The target is a DUF4176 domain-containing protein from Pasteurellaceae.

Target sequence: MNNQLSFANRLLPIGSVIRLTGSLPEQKVLIINRVVAGKWKGENGYFEYAGCKHVVGAIENDYFYFNSENIEEVLFAGYVDDSEIELQKDYKNFLEETKLKKLNIV

Starting nanobody, numbered sequentially along the chain: QVQLQESGGGLVQSGGSLRLSCAASRNSFLPLAMGWYRQAPGNQRELVASITNGGSTNYVDSVKGRFTISRDIAENTVYLQMNSLNPEDTAVYYCKGEYQRGMEAVPYWGKGTQVTVSS

This is the structural model for those sequences.
Amino acid sequence: MNNQLSFANRLLPIGSVIRLTGSLPEQKVLIINRVVAGKWKGENGYFEYAGCKHVVGAIENDYFYFNSENIEEVLFAGYVDDSEIELQKDYKNFLEETKLKKLNIV
Amino acid sequence: QVQLQESGGGLVQSGGSLRLSCAASRNSFLPLAMGWYRQAPGNQRELVASITNGGSTNYVDSVKGRFTISRDIAENTVYLQMNSLNPEDTAVYYCKGEYQRGMEAVPYWGKGTQVTVSS
């Protein structure tokens, strides 16, 4: 396995297309944002991902926040270049330094 | 908007069984959780059973071992199998769907279906 893509503390690239657990086959989500801070059910924290409906894209408040454990299937992995690799390093630093809790959608 | 339609209620004798169905409209997208609540006359609406997108279930103690919640993803439908019914289970049963709208969980409710258990 590539050491740059360790299983721990990795993010899918923006532009990845996934299915969430419990979704219909046609309900695909496009990942458009990562490490999103917010308040969920009264708790401050972060989600690993935000996505939108794959076919129509991001419109108004039609976003879905979730984490890797909520992903049933990865249909397409987004574009990876040197800037994405650098972001993965930044994410590892964020995880070590953050005071924010990882939120759980359920 | 999300529309939830319950069916399968009715009159049944004590010890009998019923299966409730809750069909969600096809335009409903990615519920966080689905569940069943019930309300008897003079009582508050109470949780009966819930199921998350991941399949985790939760039941109120009084129905454990007798009721089973399940999902048919392809039919966009949630079921409540109710066995060993007794008169205390008599109530209007409501389907609830919890949906994500931005950073908020928004509940939607069905109109309810009557279950009556005679002694």
């Amino acid at each position: 396995m590539n050491n740059q893509l360790s299983f721990a503390n990795r993010l899918l690239p923006i532009g990845s297309v996934i299915r969430l657990t419990g979704s219909l086959p046609e309900q695909k989500v496009l990942i458009i944002n990562r490490v999103v801070a917010g308040k969920w059910k009264g708790e401050n924290g972060y989600f690993e991902y935000a996505g939108c409906k794959h076919v129509v894209g991001a419109i108004e408040n039609d976003y879905f926040y979730f984490n890797s454990e909520n992903i049933e299937e990865v249909l397409f992995a987004g574009y990876v270049d040197d800037s994405e690799i650098e972001l993965q390093k930044d994410y590892k630093n964020f995880l070590e330094e953050t005071k924010l809790k990882k939120l759980n959608i359920v | 908007q999300v529309q939830l339609q319950e069916s399968g209620g009715g009159l049944v004798q004590s010890g009998g069984s019923l299966r409730l169905s809750c069909a969600a409209s096809r335009n409903s997208f990615l519920p966080l959780a689905m569940g069943w609540y019930r309300q008897a006359p003079g009582n508050q609406r109470e949780l009966v059973a819930s199921i998350t997108n991941g399949g985790s279930t939760n039941y109120v103690d009084s129905v454990k071992g007798r009721f089973t919640i399940s999902r048919d993803i392809a039919e966009n439908t949630v079921y409540l199998q109710m066995n060993s019914l007794n008169p205390e289970d008599t109530a209007v049963y409501y389907c609830k769907g919890e949906y994500q709208r931005g950073m908020e969980a928004v509940p939607y409710w069905g109109k309810g279906t009557q279950v009556t258990v005679s002694s």

Structures and binding changes alike are computed, not measured, reflecting how a prediction model builds and rates each variant's interface.

## Variant 1

What does G54→S do in the binder's CDR2?

Predicted affinity stays about level, and the starting sequence remains the working design. Glycine only grazes the target's T21, and serine does the same, so the added hydroxyl appears to find no useful partner.

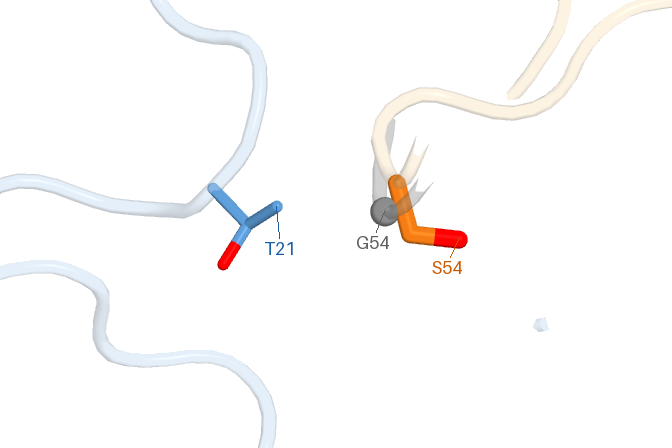
G54→S beside target T21, with the old residue in gray, the new one in orange and the target in blue. Throughout, dashed lines are the polar contacts of just the one model drawn; the discussion ignores those that don't recur across predictions.

## Variant 2

How does the complex respond to Q100→I in CDR3?

The modelled interface deteriorates sharply, and the mutation is dropped. Glutamine rests against the target's W40, F64 and I105 and hydrogen-bonds to the backbone of Y65. Isoleucine's branched, nonpolar side chain cannot make that bond. This may explain the loss, although the variant cannot be placed reliably on the target.

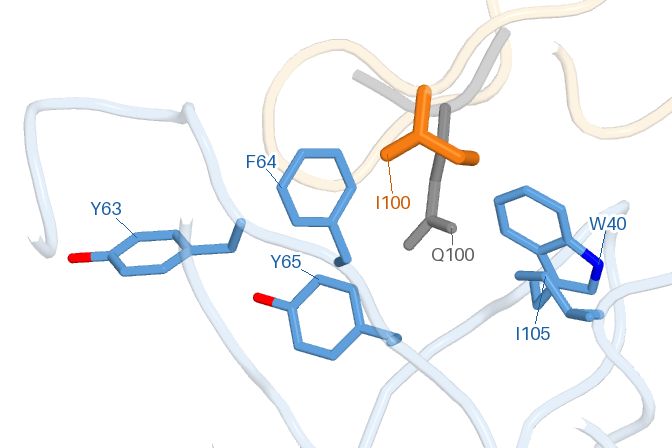
Q100→I overlaid on the earlier pose, with target W40, Y63, F64, Y65 and I105.

## Variant 3

What follows from L32→G/E104→K, in CDR1 and CDR3?

The result is a large predicted loss, so neither mutation is kept. The binder's L32 lies against target W40 and I105, whereas its E104 only brushes W40. Removing leucine's hydrophobic side chain is a plausible cause, but the charge reversal comes with it and the new binding geometry is uncertain.

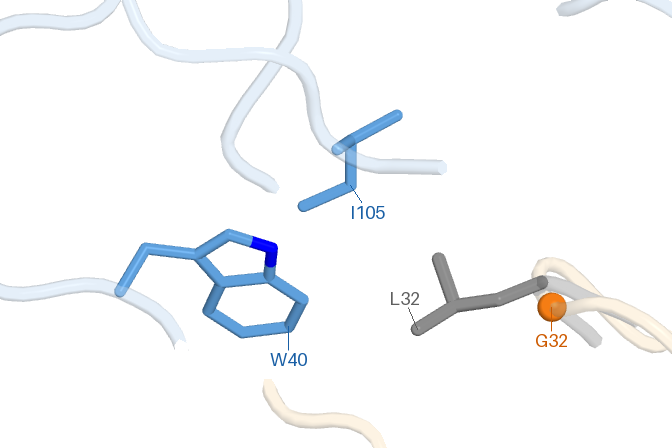
L32→G overlaid on the earlier pose, beside target W40 and I105.

## Variant 4

How does CDR3 fare with M103→F/A105→L?

This variant is expected to be a much weaker binder and is set aside. In the working design, M103 nestles against the target's aromatic W40, F47 and Y65, while binder A105 also meets W40. Both replacements add bulk and might crowd this patch, though there is no dependable pose to confirm it.

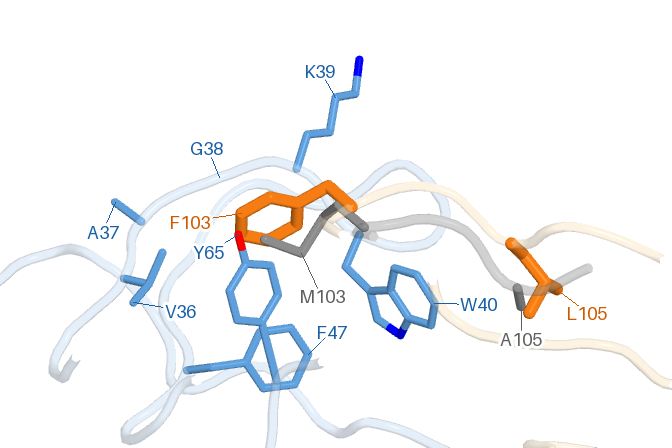
M103→F/A105→L with the target's V36 to W40 stretch, F47 and Y65.

## Variant 5

What is the effect of F29→I/Q100→M, spanning CDR1 and CDR3?

Predicted affinity falls steeply, and the working design stands. The binder's F29 contacts target Q27, K53 and F64, and isoleucine removes its ring. Methionine roughly preserves glutamine's length but lacks the amide for bonding to the target's Y65 backbone. The new arrangement is unresolved, and either mutation could be responsible.

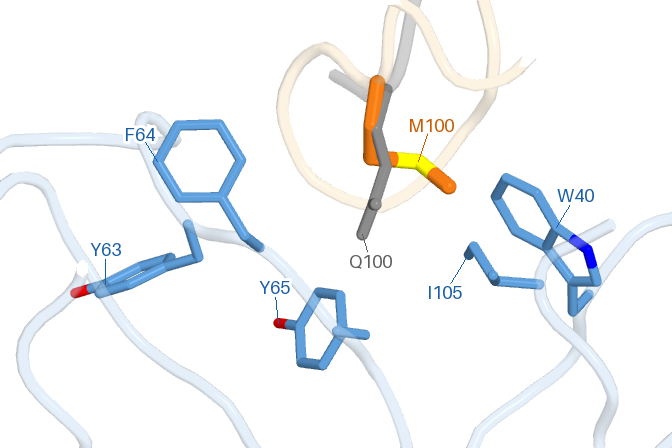
Q100→M overlaid on the earlier pose, among target W40, Y63, F64, Y65 and I105.

## Variant 6

What happens when R26→Q/G102→K removes a positive charge from CDR1 and adds one to CDR3?

The modelled interface is about as good as before, and the pair is not adopted. Binder R26's salt bridge to target E26 disappears. Glycine at 102 skims target N61, Y63 and Y65, while lysine finds no lasting partner. Elsewhere, binder M103 gains target G38 and binder Q100 loses target I105. The salt bridge seems dispensable, unless the other changes offset its loss.

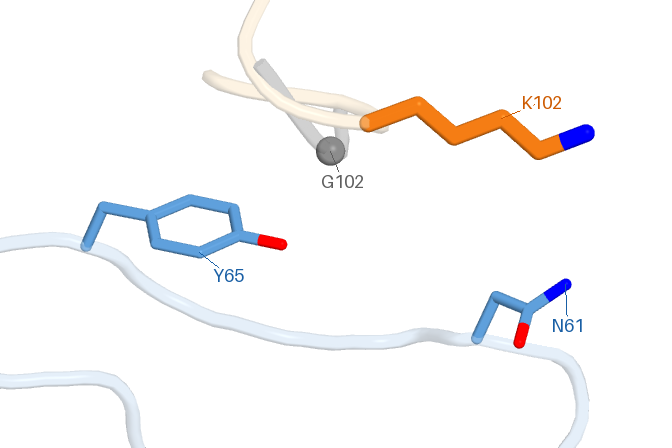
G102→K near target N61 and Y65.

## Variant 7

What does M103→F do on its own?

It is predicted to destabilize the complex, so methionine stays. A flexible chain may fit among the target's W40, F47 and Y65 better than a rigid ring, though phenylalanine's placement is uncertain. The loss is smaller than with M103→F/A105→L, suggesting that leucine added to the damage in that pair.

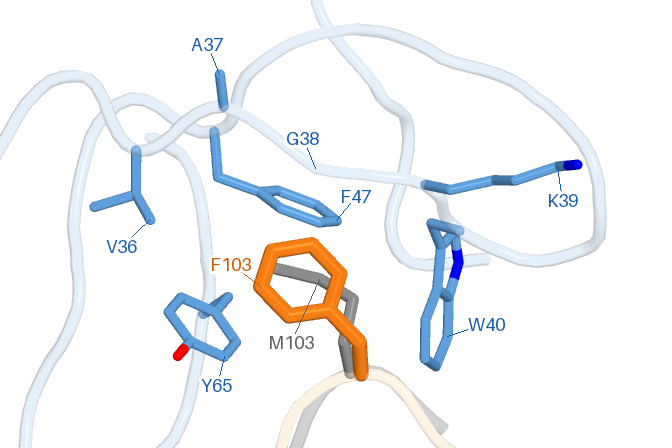
M103→F with target V36 through W40, F47 and Y65.

## Variant 8

What comes of A33→R/P107→D, in CDR1 and CDR3?

The modelled interface improves, and both mutations enter the working design. Neither original residue has a steady partner on the target, nor does the new D107. Binder R33 sits near target K41, a normally unfavorable meeting of positive charges. Binder M103 picks up target K39, perhaps through a shift in the loop, but the contacts do not clearly explain the gain or show which mutation supplies it.

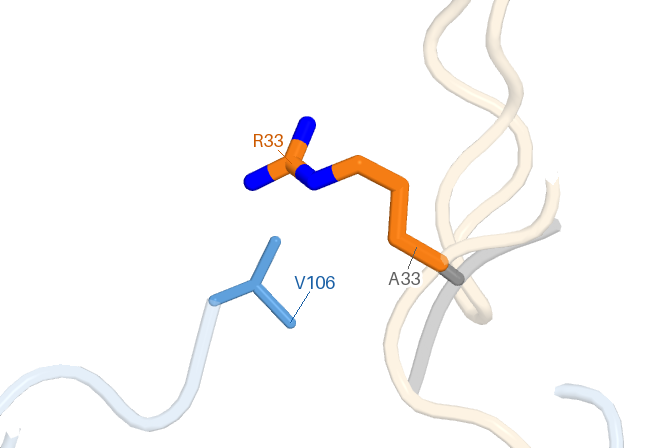
A33→R shown with target V106.

## Variant 9

Does E104→D in CDR3 make a difference?

Predicted affinity hardly moves, and glutamate is retained. Aspartate keeps the negative charge on a chain one carbon shorter. Both residues make only glancing contact with target W40, so reach appears to matter little here.

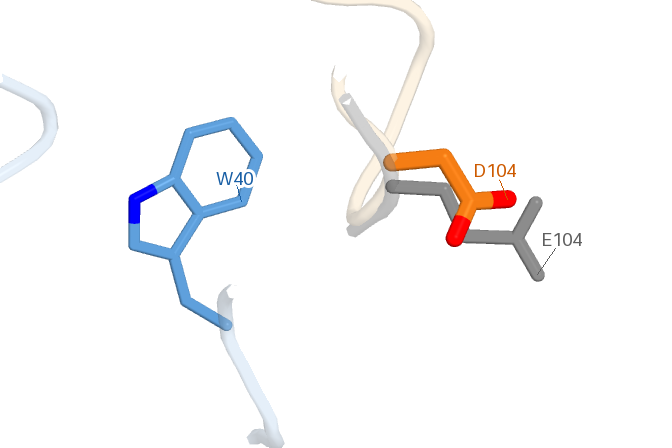
E104→D next to target W40.

## Variant 10

What happens when F29→Y adds a hydroxyl to this CDR1 ring?

Predicted affinity rises sharply, and Y29 is carried forward. Phenylalanine in the working design presses against target Q27, V29, K53 and F64, yet tyrosine only grazes Q27 and F64. A backbone hydrogen bond to target Q27 passes from binder S28 to binder N27, and binder Q100 loses its packing against target F64 and I105. The more polar ring may favor a different arrangement of CDR1, but these thinner contacts do not account for so large a gain.

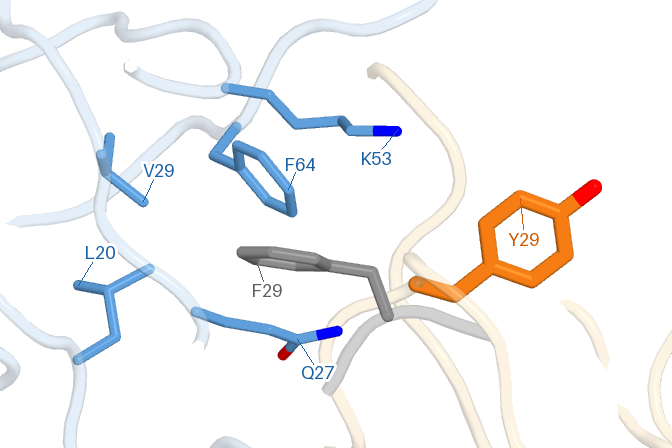
F29→Y among target L20, Q27, V29, K53 and F64.

## Variant 11

How does G102→S in CDR3 compare with the working design?

There is no clear predicted gain or loss, so glycine remains. It lightly touches the target's W40, N61, Y63 and Y65, whereas serine settles against N61. A small polar side chain seems to fit without adding much.

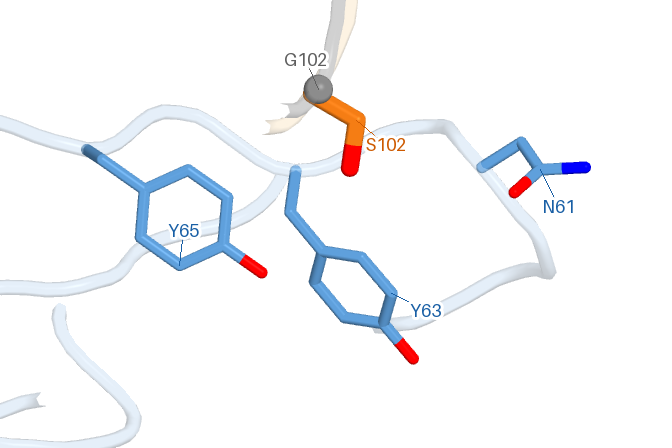
G102→S beside target N61, Y63 and Y65.

## Variant 12

What if G54→D places a negative charge in CDR2?

The variant is expected to bind about equally well and is not taken forward. Aspartate, like glycine and serine, barely reaches target T21. The position probably lies too near the rim of the interface for these substitutions to matter.

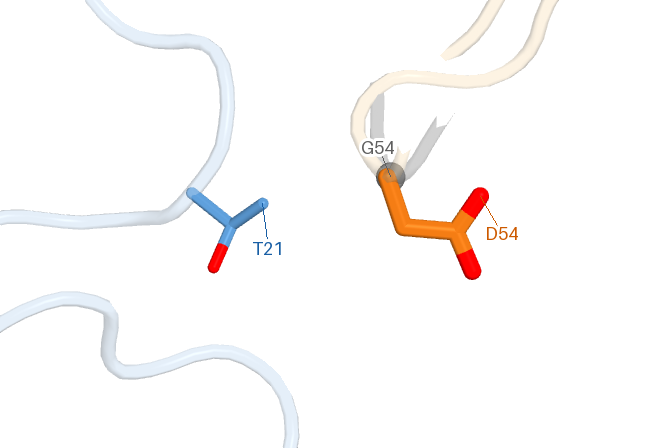
G54→D beside target T21.

## Variant 13

What does restoring the starting residue with R33→A do?

Predicted affinity holds steady, and the working design keeps R33. Alanine removes the like charge near target K41 and makes no stable contact itself, while binder P31 gains contact with target S23. Arginine thus appears unnecessary in this background. That points toward P107→D as the source of the earlier pair's gain, although it is never tested alone.

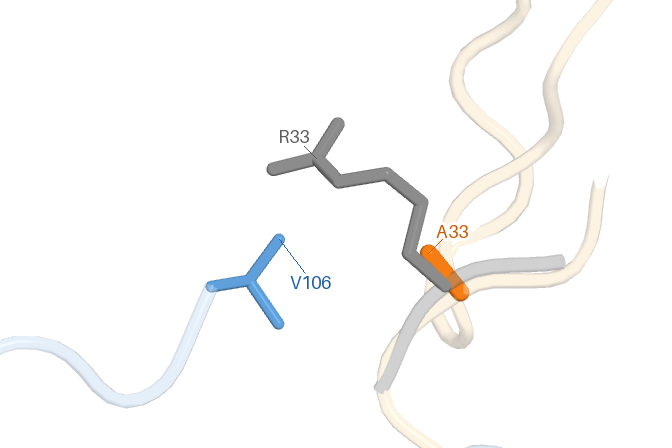
R33→A shown with target V106.

## Variant 14

How does G102→W in CDR3 affect the complex?

It is predicted to destabilize the complex severely and is discarded. Glycine lies at the edge of target W40, N61, Y63 and Y65, and with tryptophan no trustworthy pose emerges. Serine is tolerated here, as is lysine alongside R26→Q, so the likely problem is the broad, rigid ring system rather than a strict need for glycine.

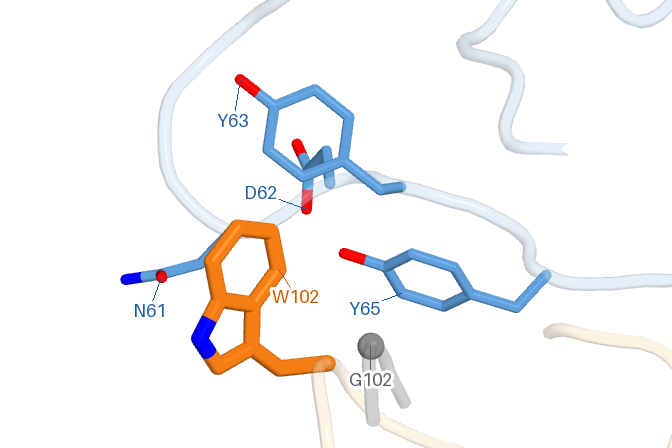
G102→W overlaid on the earlier pose, with target N61, D62, Y63 and Y65.

## Variant 15

What results from N53→L/M103→L, in CDR2 and CDR3?

The modelled interface deteriorates greatly, and both mutations are left behind. Binder N53 only skims target T21, G22, I105 and V106, while leucine there sits more firmly against T21 and V106. At binder position 103, leucine keeps target F47 and Y65 but loses K39 and W40. Its shorter, branched chain may fit the patch poorly, in keeping with the sensitivity seen for M103→F, but harm from N53→L cannot be excluded.

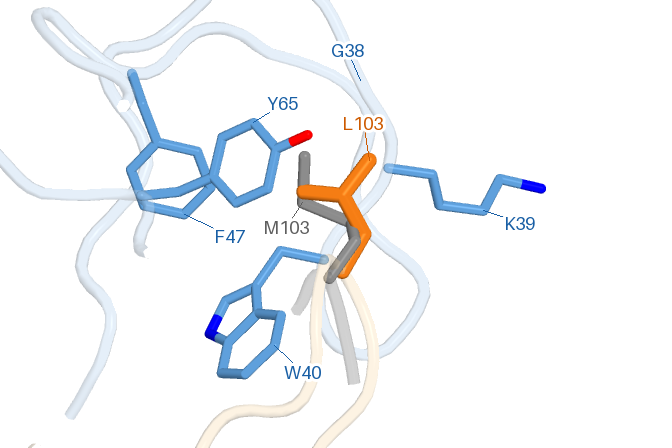
M103→L with target G38, K39, W40, F47 and Y65.

## Variant 16

Where does L30→Y in CDR1 leave the design?

It is expected to be a stronger binder and becomes the working design. Leucine contacts target L20 and F64. Tyrosine keeps both, extends to T21, S23 and I105, and hydrogen-bonds to the T21 backbone. Meanwhile, binder Q100 regains target I105 and binder M103 loses target W40. A ring with a polar tip plausibly suits this site, where hydrophobic side chains lie next to accessible loop backbone.

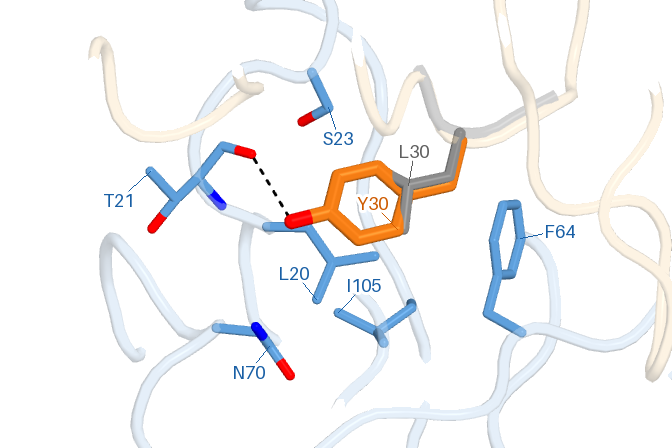
L30→Y among target L20, T21, S23, F64, N70 and I105.

## What the target wants

The best design overall carries F29→Y/L30→Y/A33→R/P107→D, for a large predicted gain over the start.

Final sequence: QVQLQESGGGLVQSGGSLRLSCAASRNSYYPLRMGWYRQAPGNQRELVASITNGGSTNYVDSVKGRFTISRDIAENTVYLQMNSLNPEDTAVYYCKGEYQRGMEAVDYWGKGTQVTVSS

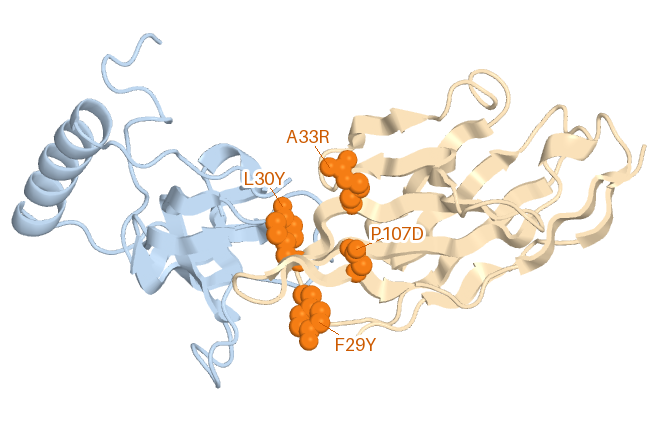
The final complex, with the target pale blue, the binder pale orange and the side chains that differ from the start as orange spheres.

In CDR1, the predictions favor tyrosine at both 29 and 30. Y30 combines packing around target L20, F64 and I105 with a hydrogen bond to the target's backbone, while the larger benefit of Y29 has no clear explanation in its contacts. Hydrophobic L32, against target W40 and I105, also looks worth keeping, though it is changed only in a pair.

In CDR3, they favor glutamine at 100, whose amide can bond to the target's Y65 backbone, and flexible methionine at 103, against target K39, F47 and Y65. Small A105 beside target W40 and aspartate at 107 have more indirect support. Binder E98 forms a salt bridge with target K41, but its importance is untested.

The predictions argue against isoleucine at binder position 100, tryptophan at 102 and phenylalanine at 103, and against the pairs L32→G/E104→K, F29→I/Q100→M, M103→F/A105→L and N53→L/M103→L. Serine or aspartate at 54, serine at 102, aspartate at 104 and alanine at 33 all leave predicted affinity about where it is.